Antibody replacements against a CARDB domain protein

The target was the intracellular proteinase inhibitor related protein, containing a CARDB domain, from Natronoarchaeaceae: MSLEPALSATIDRDVTFRLTVTNAGSTPVELTFRDGRRADIVVYGATTDEECWRWSDGKLFTQAIERVTLAPGDQFEREYVWSDPPSGEYVAVAALTADEDVTARVAVTI

The starting antibody Fv, numbered sequentially along each chain, was: VH: EVQLLESGGGLVQPGGSLRLSCAASGFLSKAYAISWVRQAPGKGLEWVSAILDVFDSTYYADSVKGRFTISRDNSKNTLYLQMNSLRAEDTAVYYCARTGSVLNLGLALWGRGTLVTVSS VL: QSVLTQPPSVSAAPGQKVTISCSGSSSNIGRYDVSWYQQLPGTAPKLLIYDNNKRPSGIPDRFSGSKSGTSATLGITGLQTGDEADYYCGTSGNSSDYVVFGGGTKLTVL

The predicted pose of the binder on its target:
């Protein structure tokens, strides 16, 4: 069993982050999500280490547990949009909100 | 400057339990990953467990899964390692260590270590 | 038994250069960044190199790192007797295999 996360960013006026989690193994993997976020993303200033933006801020989510099965080769995918961010150097960190501990990072220059 | 200080080590019999603490002096951002790394006498470094506090994500080496629990008390800037069902092979100096920054994922800050001895 | 393979020992004379290798696989070094740590006798480990080839503040430029494929190398030039220590490679990644250490290399300065 092997979960392979990746996080990328597309920069325009807004920044679109794309998280993918691939089951690179040969057997199905069951993901157990702890809440309705399923995944979240936080952006930090690269030189300050301070939180600049969190996608889940100001949003409401269920607390329901959900299980999703990934067959071999399948992906879990989410996109997040950071609207009109200030210029600067940043690091984004995304993770599943699941029992499976899966985290990805990307550096972004705006 | 943040400093890390481990405590709670000691002598314990096999099957026993022990809780280690890692106190941080000064501010400790949730941006960092914090690990427990152990070193048996005369042996190399072995990663044990880590926490990435921003998402409450925890990780464990296979050798300790189900027996050890990492946790953090943010109000006290303290990291814990609860060790249950201890075995002789768990005897080691236990270090806590933290990543350097959001860009430096190497373990840049280390405590001085605390000795755990599991012996009959 | 360590997933990352290092020679058990290396030696060289003061003033000379030494290299320490770290061999892994596509699942670790081939995918994740490498860090190097120095452990002087009786002390905690100290970070020498992160992100394959970057030095933290305070590490002299006679320490260098590189990575190629599934292998990494620590280089030390101008050897000093104070460099006698154990040296460890380790990976840092974006997932649950966060840190894996090599078995360590004892450097002797003769």
């Amino acid at each position: 069993m092997s979960l392979e996360p990746a996080l990328s960013a597309t920069i325009d006026r807004d920044v679109t982050f794309r998280l993918t989690v691939t089951n690179a193994g040969s057997t199905p993997v069951e993901l157990t999500f702890r809440d309705g976020r399923r995944a979240d993303i936080v952006v930090y200033g690269a030189t300050t280490d301070e939180e600049c933006w969190r996608w889940s801020d100001g949003k409401l989510f269920t607390q329901a547990i959900e299980r999703v099965t990934l067959a071999p080769g399948d992906q879990f995918e989410r996109e997040y949009v950071w609207s009109d961010p200030p210029s600067g150097e940043y690091v984004a960190v995304a993770a599943l909100t699941a029992d499976e501990d899966v985290t990805a990072r990307v550096a972004v220059t705006i | 400057e943040v400093q890390l200080l481990e405590s709670g080590g000691g002598l314990v019999q096999p099957g026993g339990s022990l809780r280690l603490s890692c106190a941080a002096s000064g501010f400790l951002s949730k941006a960092y990953a914090i690990s427990w790394v152990r070193q048996a006498p005369g042996k190399g470094l072995e990663w044990v467990s880590a926490i990435l506090d921003v998402f409450d994500s925890t990780y464990y080496a296979d050798s300790v899964k189900g027996r050890f629990t990492i946790s953090r008390d943010n109000s006290k800037n303290t990291l814990y390692l609860q060790m249950n069902s201890l075995r002789a092979e768990d005897t080691a100096v236990y270090y806590c260590a933290r990543t350097g920054s959001v860009l430096n994922l190497g373990l840049a800050l280390w405590g001085r270590g605390t000795l755990v001895t599991v012996s009959s | 038994q360590s997933v990352l393979t290092q020679p058990p020992s290396v030696s060289a004379a003061p003033g000379q250069k030494v290299t320490i290798s770290c061999s892994g696989s596509s699942s670790n070094i081939g995918r994740y960044d490498v860090s190097w740590y120095q452990q002087l006798p009786g002390t905690a480990p100290k970070l020498l190199i992160y992100d394959n080839n970057k030095r933290p503040s305070g590490i002299p430029d006679r320490f260098s790192g590189s990575k190629s494929g599934t292998s990494a190398t620590l280089g030390i030039t101008g050897l000093q007797t104070g460099d006698e220590a154990d040296y460890y490679c380790g990976t840092s990644g974006n997932s649950s295999d966060y840190v894996v250490f090599g078995g360590g290399t004892k450097l002797t300065v003769l």

Every structure and binding outcome here was computed, and nothing was measured.

The first candidate, heavy-chain A31G + V102I + light-chain Y32R, was predicted to beat the starting design by a wide margin and became the parent sequence. Heavy-chain G31 traded alanine's packing against target Y44 for a backbone hydrogen bond. The larger heavy-chain I102 kept hydrophobic contact with target Y44 and V91 and still touched D49, but left A46, and its backbone hydrogen bond moved from D49 to R105. Heavy-chain F27 and S29 also reached target D49. Light-chain position 32 made no lasting contact either way, and no single replacement could be credited.

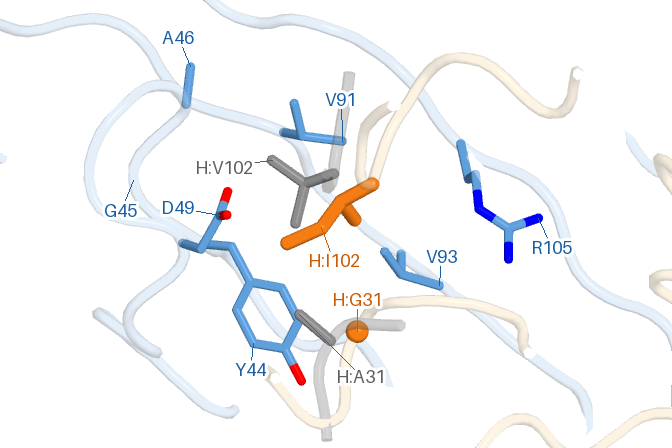
Heavy-chain V102I and A31G near target Y44, D49, V91 and R105, with old side chains gray, new ones orange and target residues blue. The close-ups each come from a single predicted structure, whose polar contacts are dashed; the description keeps to bonds found in a majority of the models.

Heavy-chain I102P was predicted to be strongly affinity-reducing. Proline kept the backbone hydrogen bond to target R105 but lost the packing against Y44, D49 and V91, while heavy-chain F27 and S29 let go of target D49. Its short ring probably could not fill the space isoleucine had occupied.

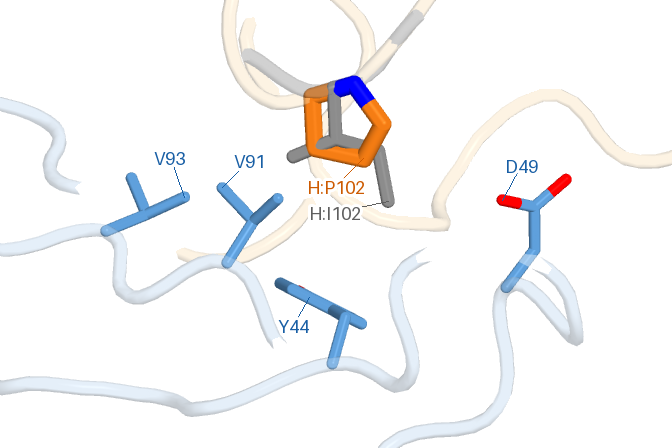
Heavy-chain I102P with target Y44, D49, V91 and V93.

Calculations indicated that heavy-chain S57I favored complex formation, and it was carried forward. In CDR-H2, serine had only grazed target D101, whereas isoleucine rested against it, and light-chain D97 gained contact with target T103. Even an aspartate offers carbon atoms to lean on, so the extra nonpolar reach probably helped.

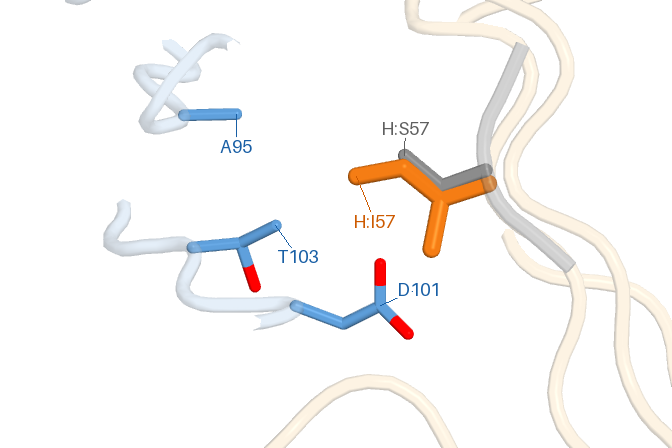
Heavy-chain S57I with target A95, D101 and T103.

Against the parent sequence, heavy-chain G31F + Y32R + Y59K likely lost heavily on binding. Heavy-chain R32 and K59 formed salt bridges with target D49 and D101, respectively, and heavy-chain F31 lay against target Y44 and V93. However, the backbone hydrogen bond to Y44 disappeared, heavy-chain S29 and L103 lost target D49 and R105, and light-chain D97 came close to the like-charged target D101. The new charge pairs apparently did not make up for the disruption.

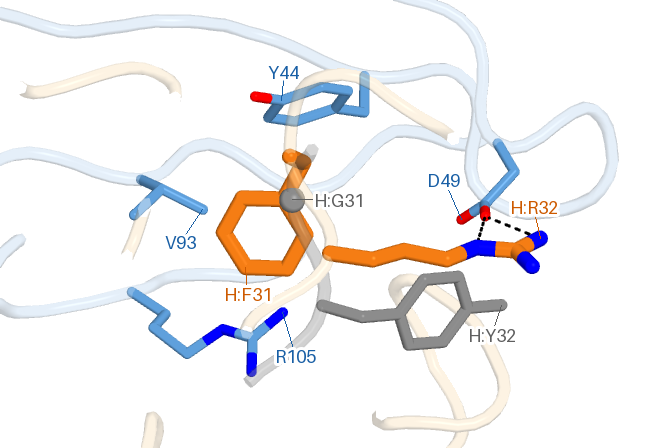
Heavy-chain G31F and Y32R with target Y44, D49, V93 and R105.

Heavy-chain F27L came out as affinity-neutral in the predictions, so the parent sequence stayed. Leucine lost the contact that this CDR-H1 phenylalanine had made with target D49, suggesting that the contact was worth little.

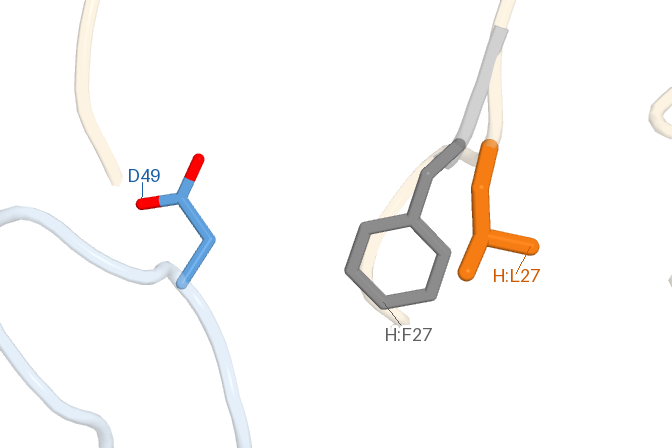
Heavy-chain F27L with target D49.

Modelling indicated that heavy-chain Y32D + V54W + I102Q strongly disfavored complex formation. No reliable bound structure emerged, so only the old contacts offered clues. Heavy-chain Y32 had hydrogen-bonded to target D49, which an aspartate might repel. Heavy-chain V54 had sat against target V42 and Y44, where tryptophan might be too bulky, and glutamine put a polar group where heavy-chain I102 had met target Y44 and V91.

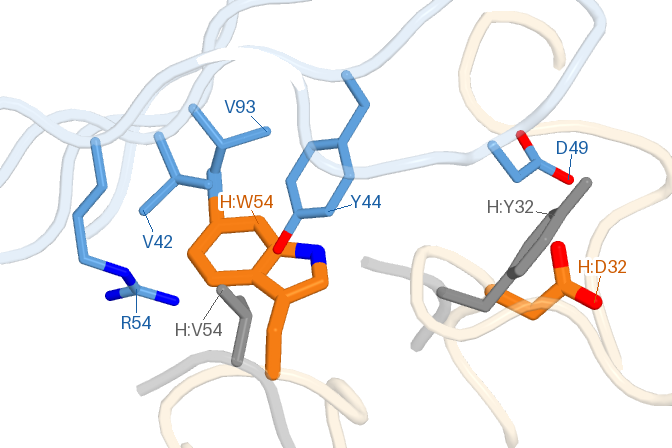
Heavy-chain V54W and Y32D with target V42, Y44, D49 and R54.

Compared with the parent sequence, heavy-chain I57T likely lost on binding. Threonine, like the original serine, only brushed target D101, and a new hydrogen bond from light-chain S96 to the backbone of target T103 did not compensate. Threonine is branched like isoleucine, so size and nonpolar surface seemed to matter more than branching.

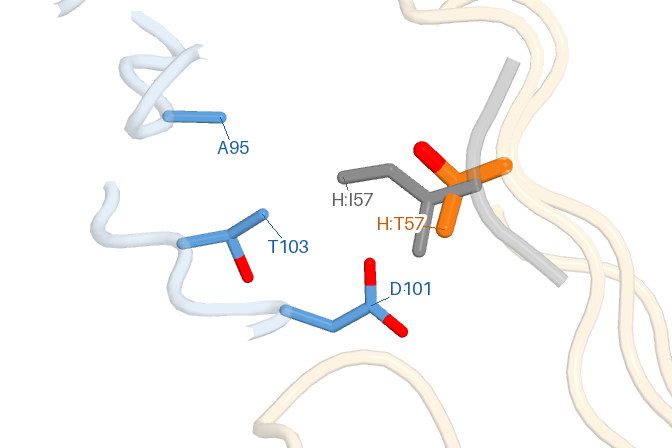
Heavy-chain I57T with target A95, D101 and T103.

For heavy-chain F27L + S29G + light-chain D97E, the prediction was a large drop in affinity. Light-chain E97 kept the hydrogen bond to target T103 and the salt bridge to R105. Heavy-chain positions 27 and 29 both lost target D49, including serine's hydrogen bond to its backbone, and heavy-chain I57 left target D101. Contacts gained elsewhere, such as heavy-chain F55 with target I41, did not offset this. Since F27L alone had been neutral, suspicion fell on the other replacements or on the combination.

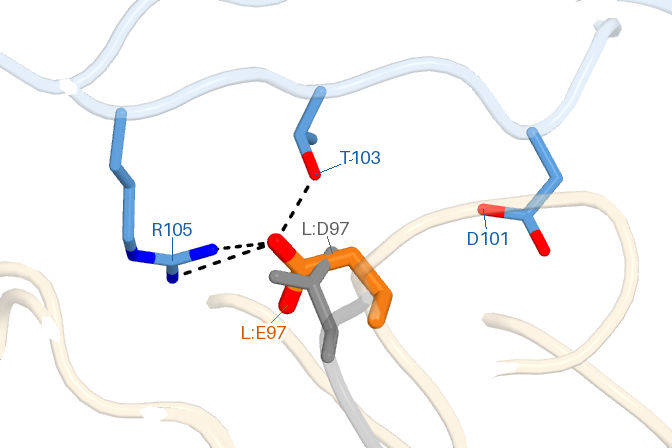
Light-chain D97E with target D101, T103 and R105.

Calculations indicated that heavy-chain F27G was roughly neutral toward complex formation, and it was not kept. Removing the side chain again removed the contact with target D49, supporting the view that this ring was dispensable.

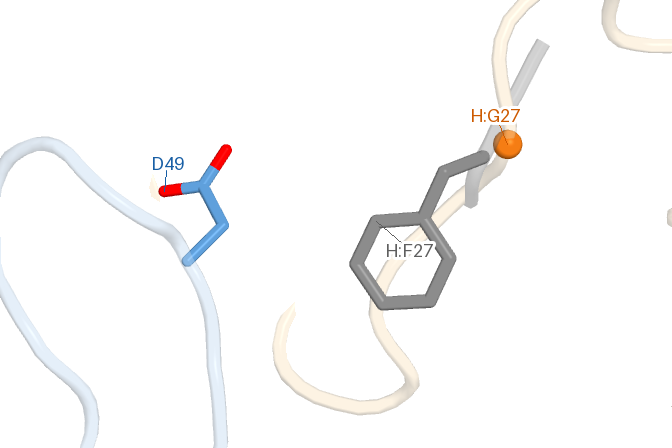
Heavy-chain F27G with target D49.

Against the parent sequence, light-chain S95N likely tied on binding and was set aside. Both serine and asparagine at this CDR-L3 position only skimmed target D101 and T103, so the larger polar group found no firm partner.

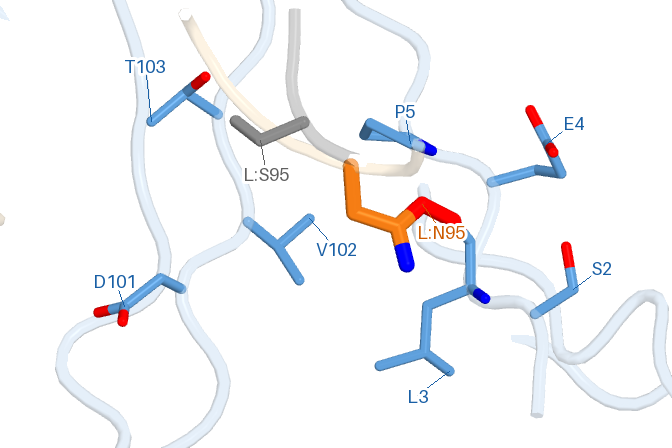
Light-chain S95N with target E4, D101, V102 and T103.

Heavy-chain G31S + Y32E + F55W was predicted to be strongly affinity-reducing, and the complex could not be modelled with confidence. Heavy-chain F55 had covered target D40, V42, V93, A94 and A95, a largely hydrophobic strand surface that might not accommodate tryptophan. Glutamate might have repelled target D49, and serine might have disturbed the backbone bond between heavy-chain G31 and target Y44. These possibilities could not be separated.

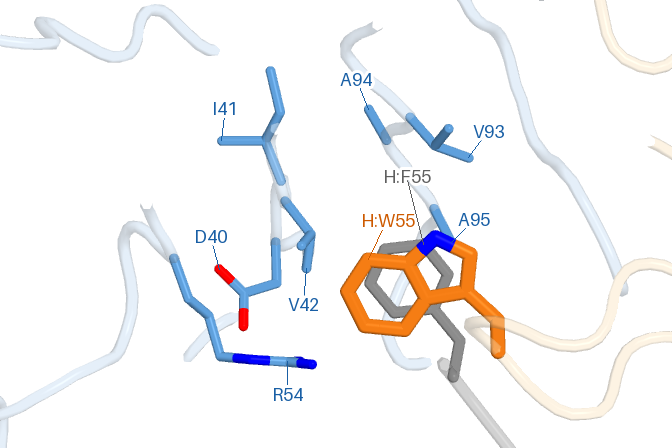
Heavy-chain F55W with target D40, V42, V93, A94 and A95.

Modelling indicated that light-chain S95T made little difference to complex formation, leaving the parent sequence unchanged. Threonine kept a faint contact with target D101 and lost the one with T103, as might be expected of a position at the rim of the interface.

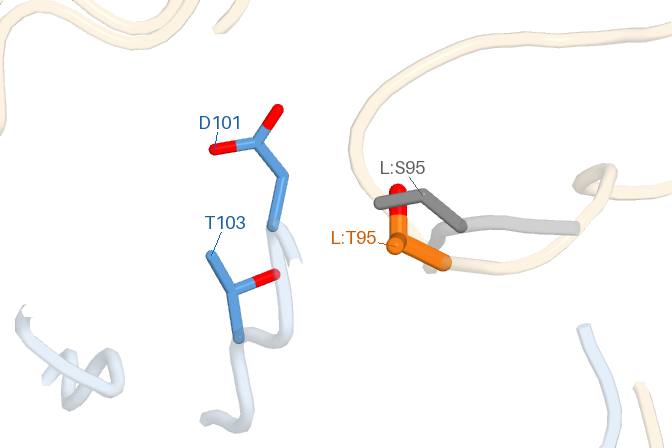
Light-chain S95T with target D101 and T103.

Next, heavy-chain A33P + I102L + light-chain S95G likely tied with the parent sequence on binding and was not adopted. Heavy-chain L102 reproduced isoleucine's contacts with target Y44, D49, V91 and R105, suggesting that a similarly sized aliphatic residue could serve. Heavy-chain P33 sat more firmly against target R105 than alanine had, and heavy-chain G31 gained a backbone hydrogen bond to it, without a net benefit. Light-chain G95 remained peripheral.

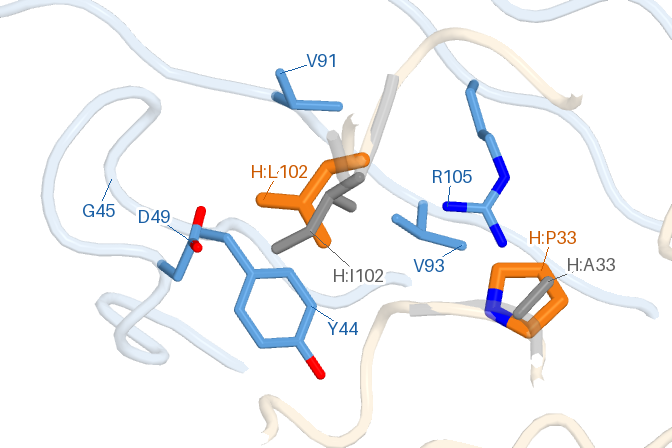
Heavy-chain I102L and A33P with target Y44, D49, V91 and R105.

Heavy-chain K30P + D53A + T58K was predicted to be affinity-enhancing and became the parent sequence. The contacts did not explain this: before and after, heavy-chain position 30 only grazed target Y44, position 58 only grazed target D101, and position 53 had no lasting partner. Proline might have stiffened CDR-H1, or a less negative CDR-H2 might have suited this acidic target, but neither idea was tested alone.

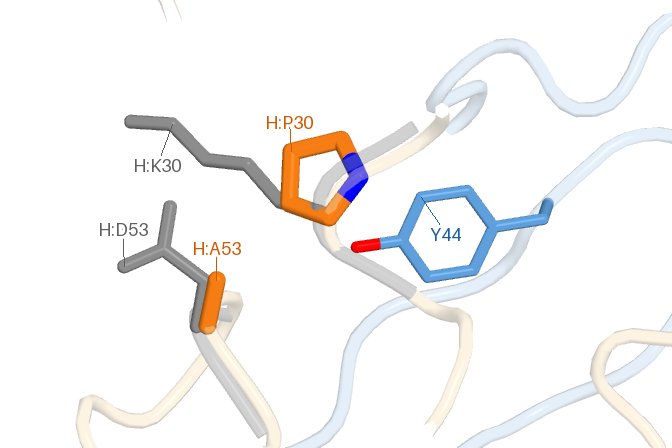
Heavy-chain K30P and D53A with target Y44.

Calculations indicated that heavy-chain S29D + Y59D + light-chain S95I disfavored complex formation. Heavy-chain D29 lost serine's hydrogen bond to the backbone of target D49, and heavy-chain D59 lost tyrosine's contact with target D101. Each put a negative charge where the partner had been an aspartate, so repulsion was a plausible cause. Light-chain I95 stayed marginal near target T103, while neighboring contacts were reshuffled.

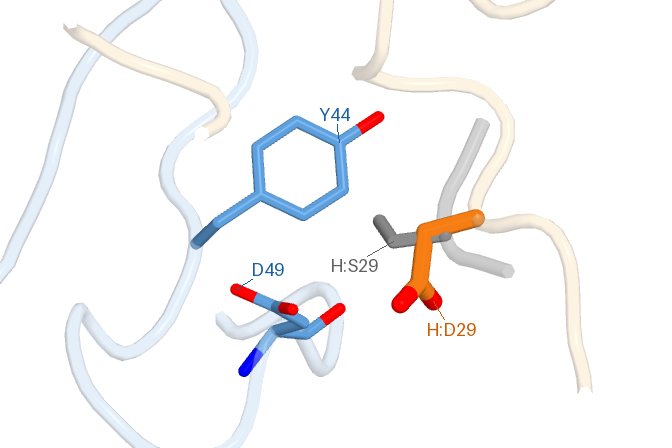
Heavy-chain S29D with target Y44 and D49.

Against the parent sequence, heavy-chain L103A likely tied on binding and was not kept. Leucine had stretched from CDR-H3 across target V91, R105, V106 and A107. Alanine retained only V91, and light-chain S96 lost its hydrogen bond to target R105. The contacts did not reveal why so much could be given up so cheaply.

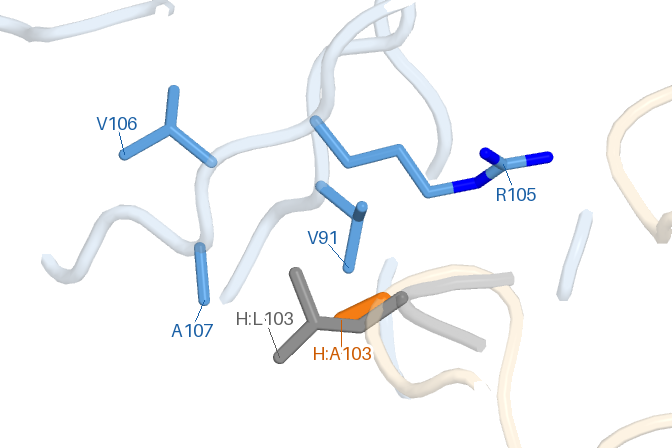
Heavy-chain L103A with target V91, R105, V106 and A107.

For heavy-chain G31R + Y32I + F55S, the prediction was a large loss of affinity, with no trustworthy bound structure. Arginine added bulk where heavy-chain G31 had bonded to target Y44, isoleucine lacked tyrosine's hydroxyl for target D49, and serine was probably too small and polar to cover the patch around target V42 and V93. Any of these could have contributed.

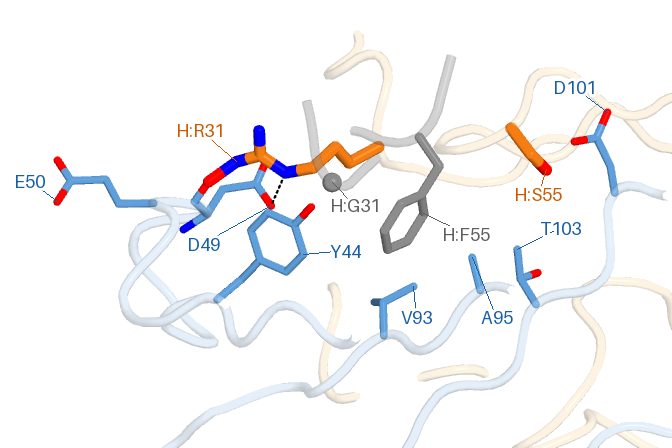
Heavy-chain G31R and F55S with target Y44, D49, V93 and A95.

The best design overall carried heavy-chain K30P + A31G + D53A + S57I + T58K + V102I + light-chain Y32R. It had a confidently modelled interface and was predicted to bind far better than the start: VH: EVQLLESGGGLVQPGGSLRLSCAASGFLSPGYAISWVRQAPGKGLEWVSAILAVFDIKYYADSVKGRFTISRDNSKNTLYLQMNSLRAEDTAVYYCARTGSILNLGLALWGRGTLVTVSS VL: QSVLTQPPSVSAAPGQKVTISCSGSSSNIGRRDVSWYQQLPGTAPKLLIYDNNKRPSGIPDRFSGSKSGTSATLGITGLQTGDEADYYCGTSGNSSDYVVFGGGTKLTVL

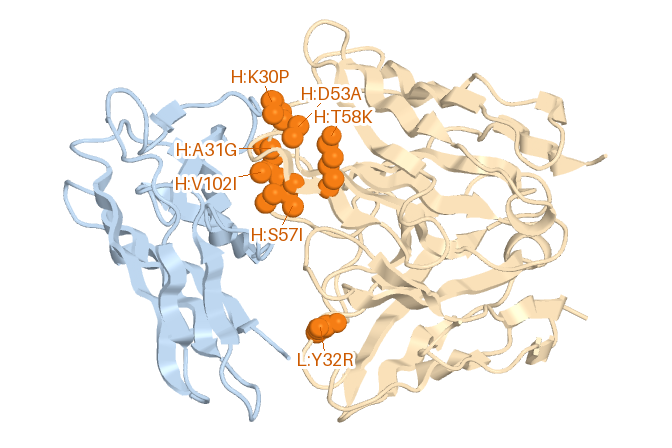
The final complex, with the target pale blue, the antibody pale orange and side chains that differ from the start as orange spheres.

For this target, the predictions favored nonpolar cover of the strand surface, with hydrogen bonds around it. The clearest evidence supported isoleucine at heavy-chain 57 against target D101, rather than serine or threonine, and a sizeable aliphatic residue at heavy-chain 102 against target Y44 and V91, rather than proline. They also favored keeping heavy-chain V54 and F55 over the patch around target V42, G31 beside target Y44, S29 and Y32 at target D49, and Y59 at target D101, although these were only changed in groups. Light-chain D97 and R31 supplied salt bridges to target R105 and E4 in the final model, but their value was never isolated.

Heavy-chain 27 and 103 and light-chain 95 looked tolerant. The predictions argued against combinations that put acidic residues opposite target D49 or D101, crowded heavy-chain 31, or traded the tyrosines at heavy-chain 32 and 59 for charged residues, even when new salt bridges formed.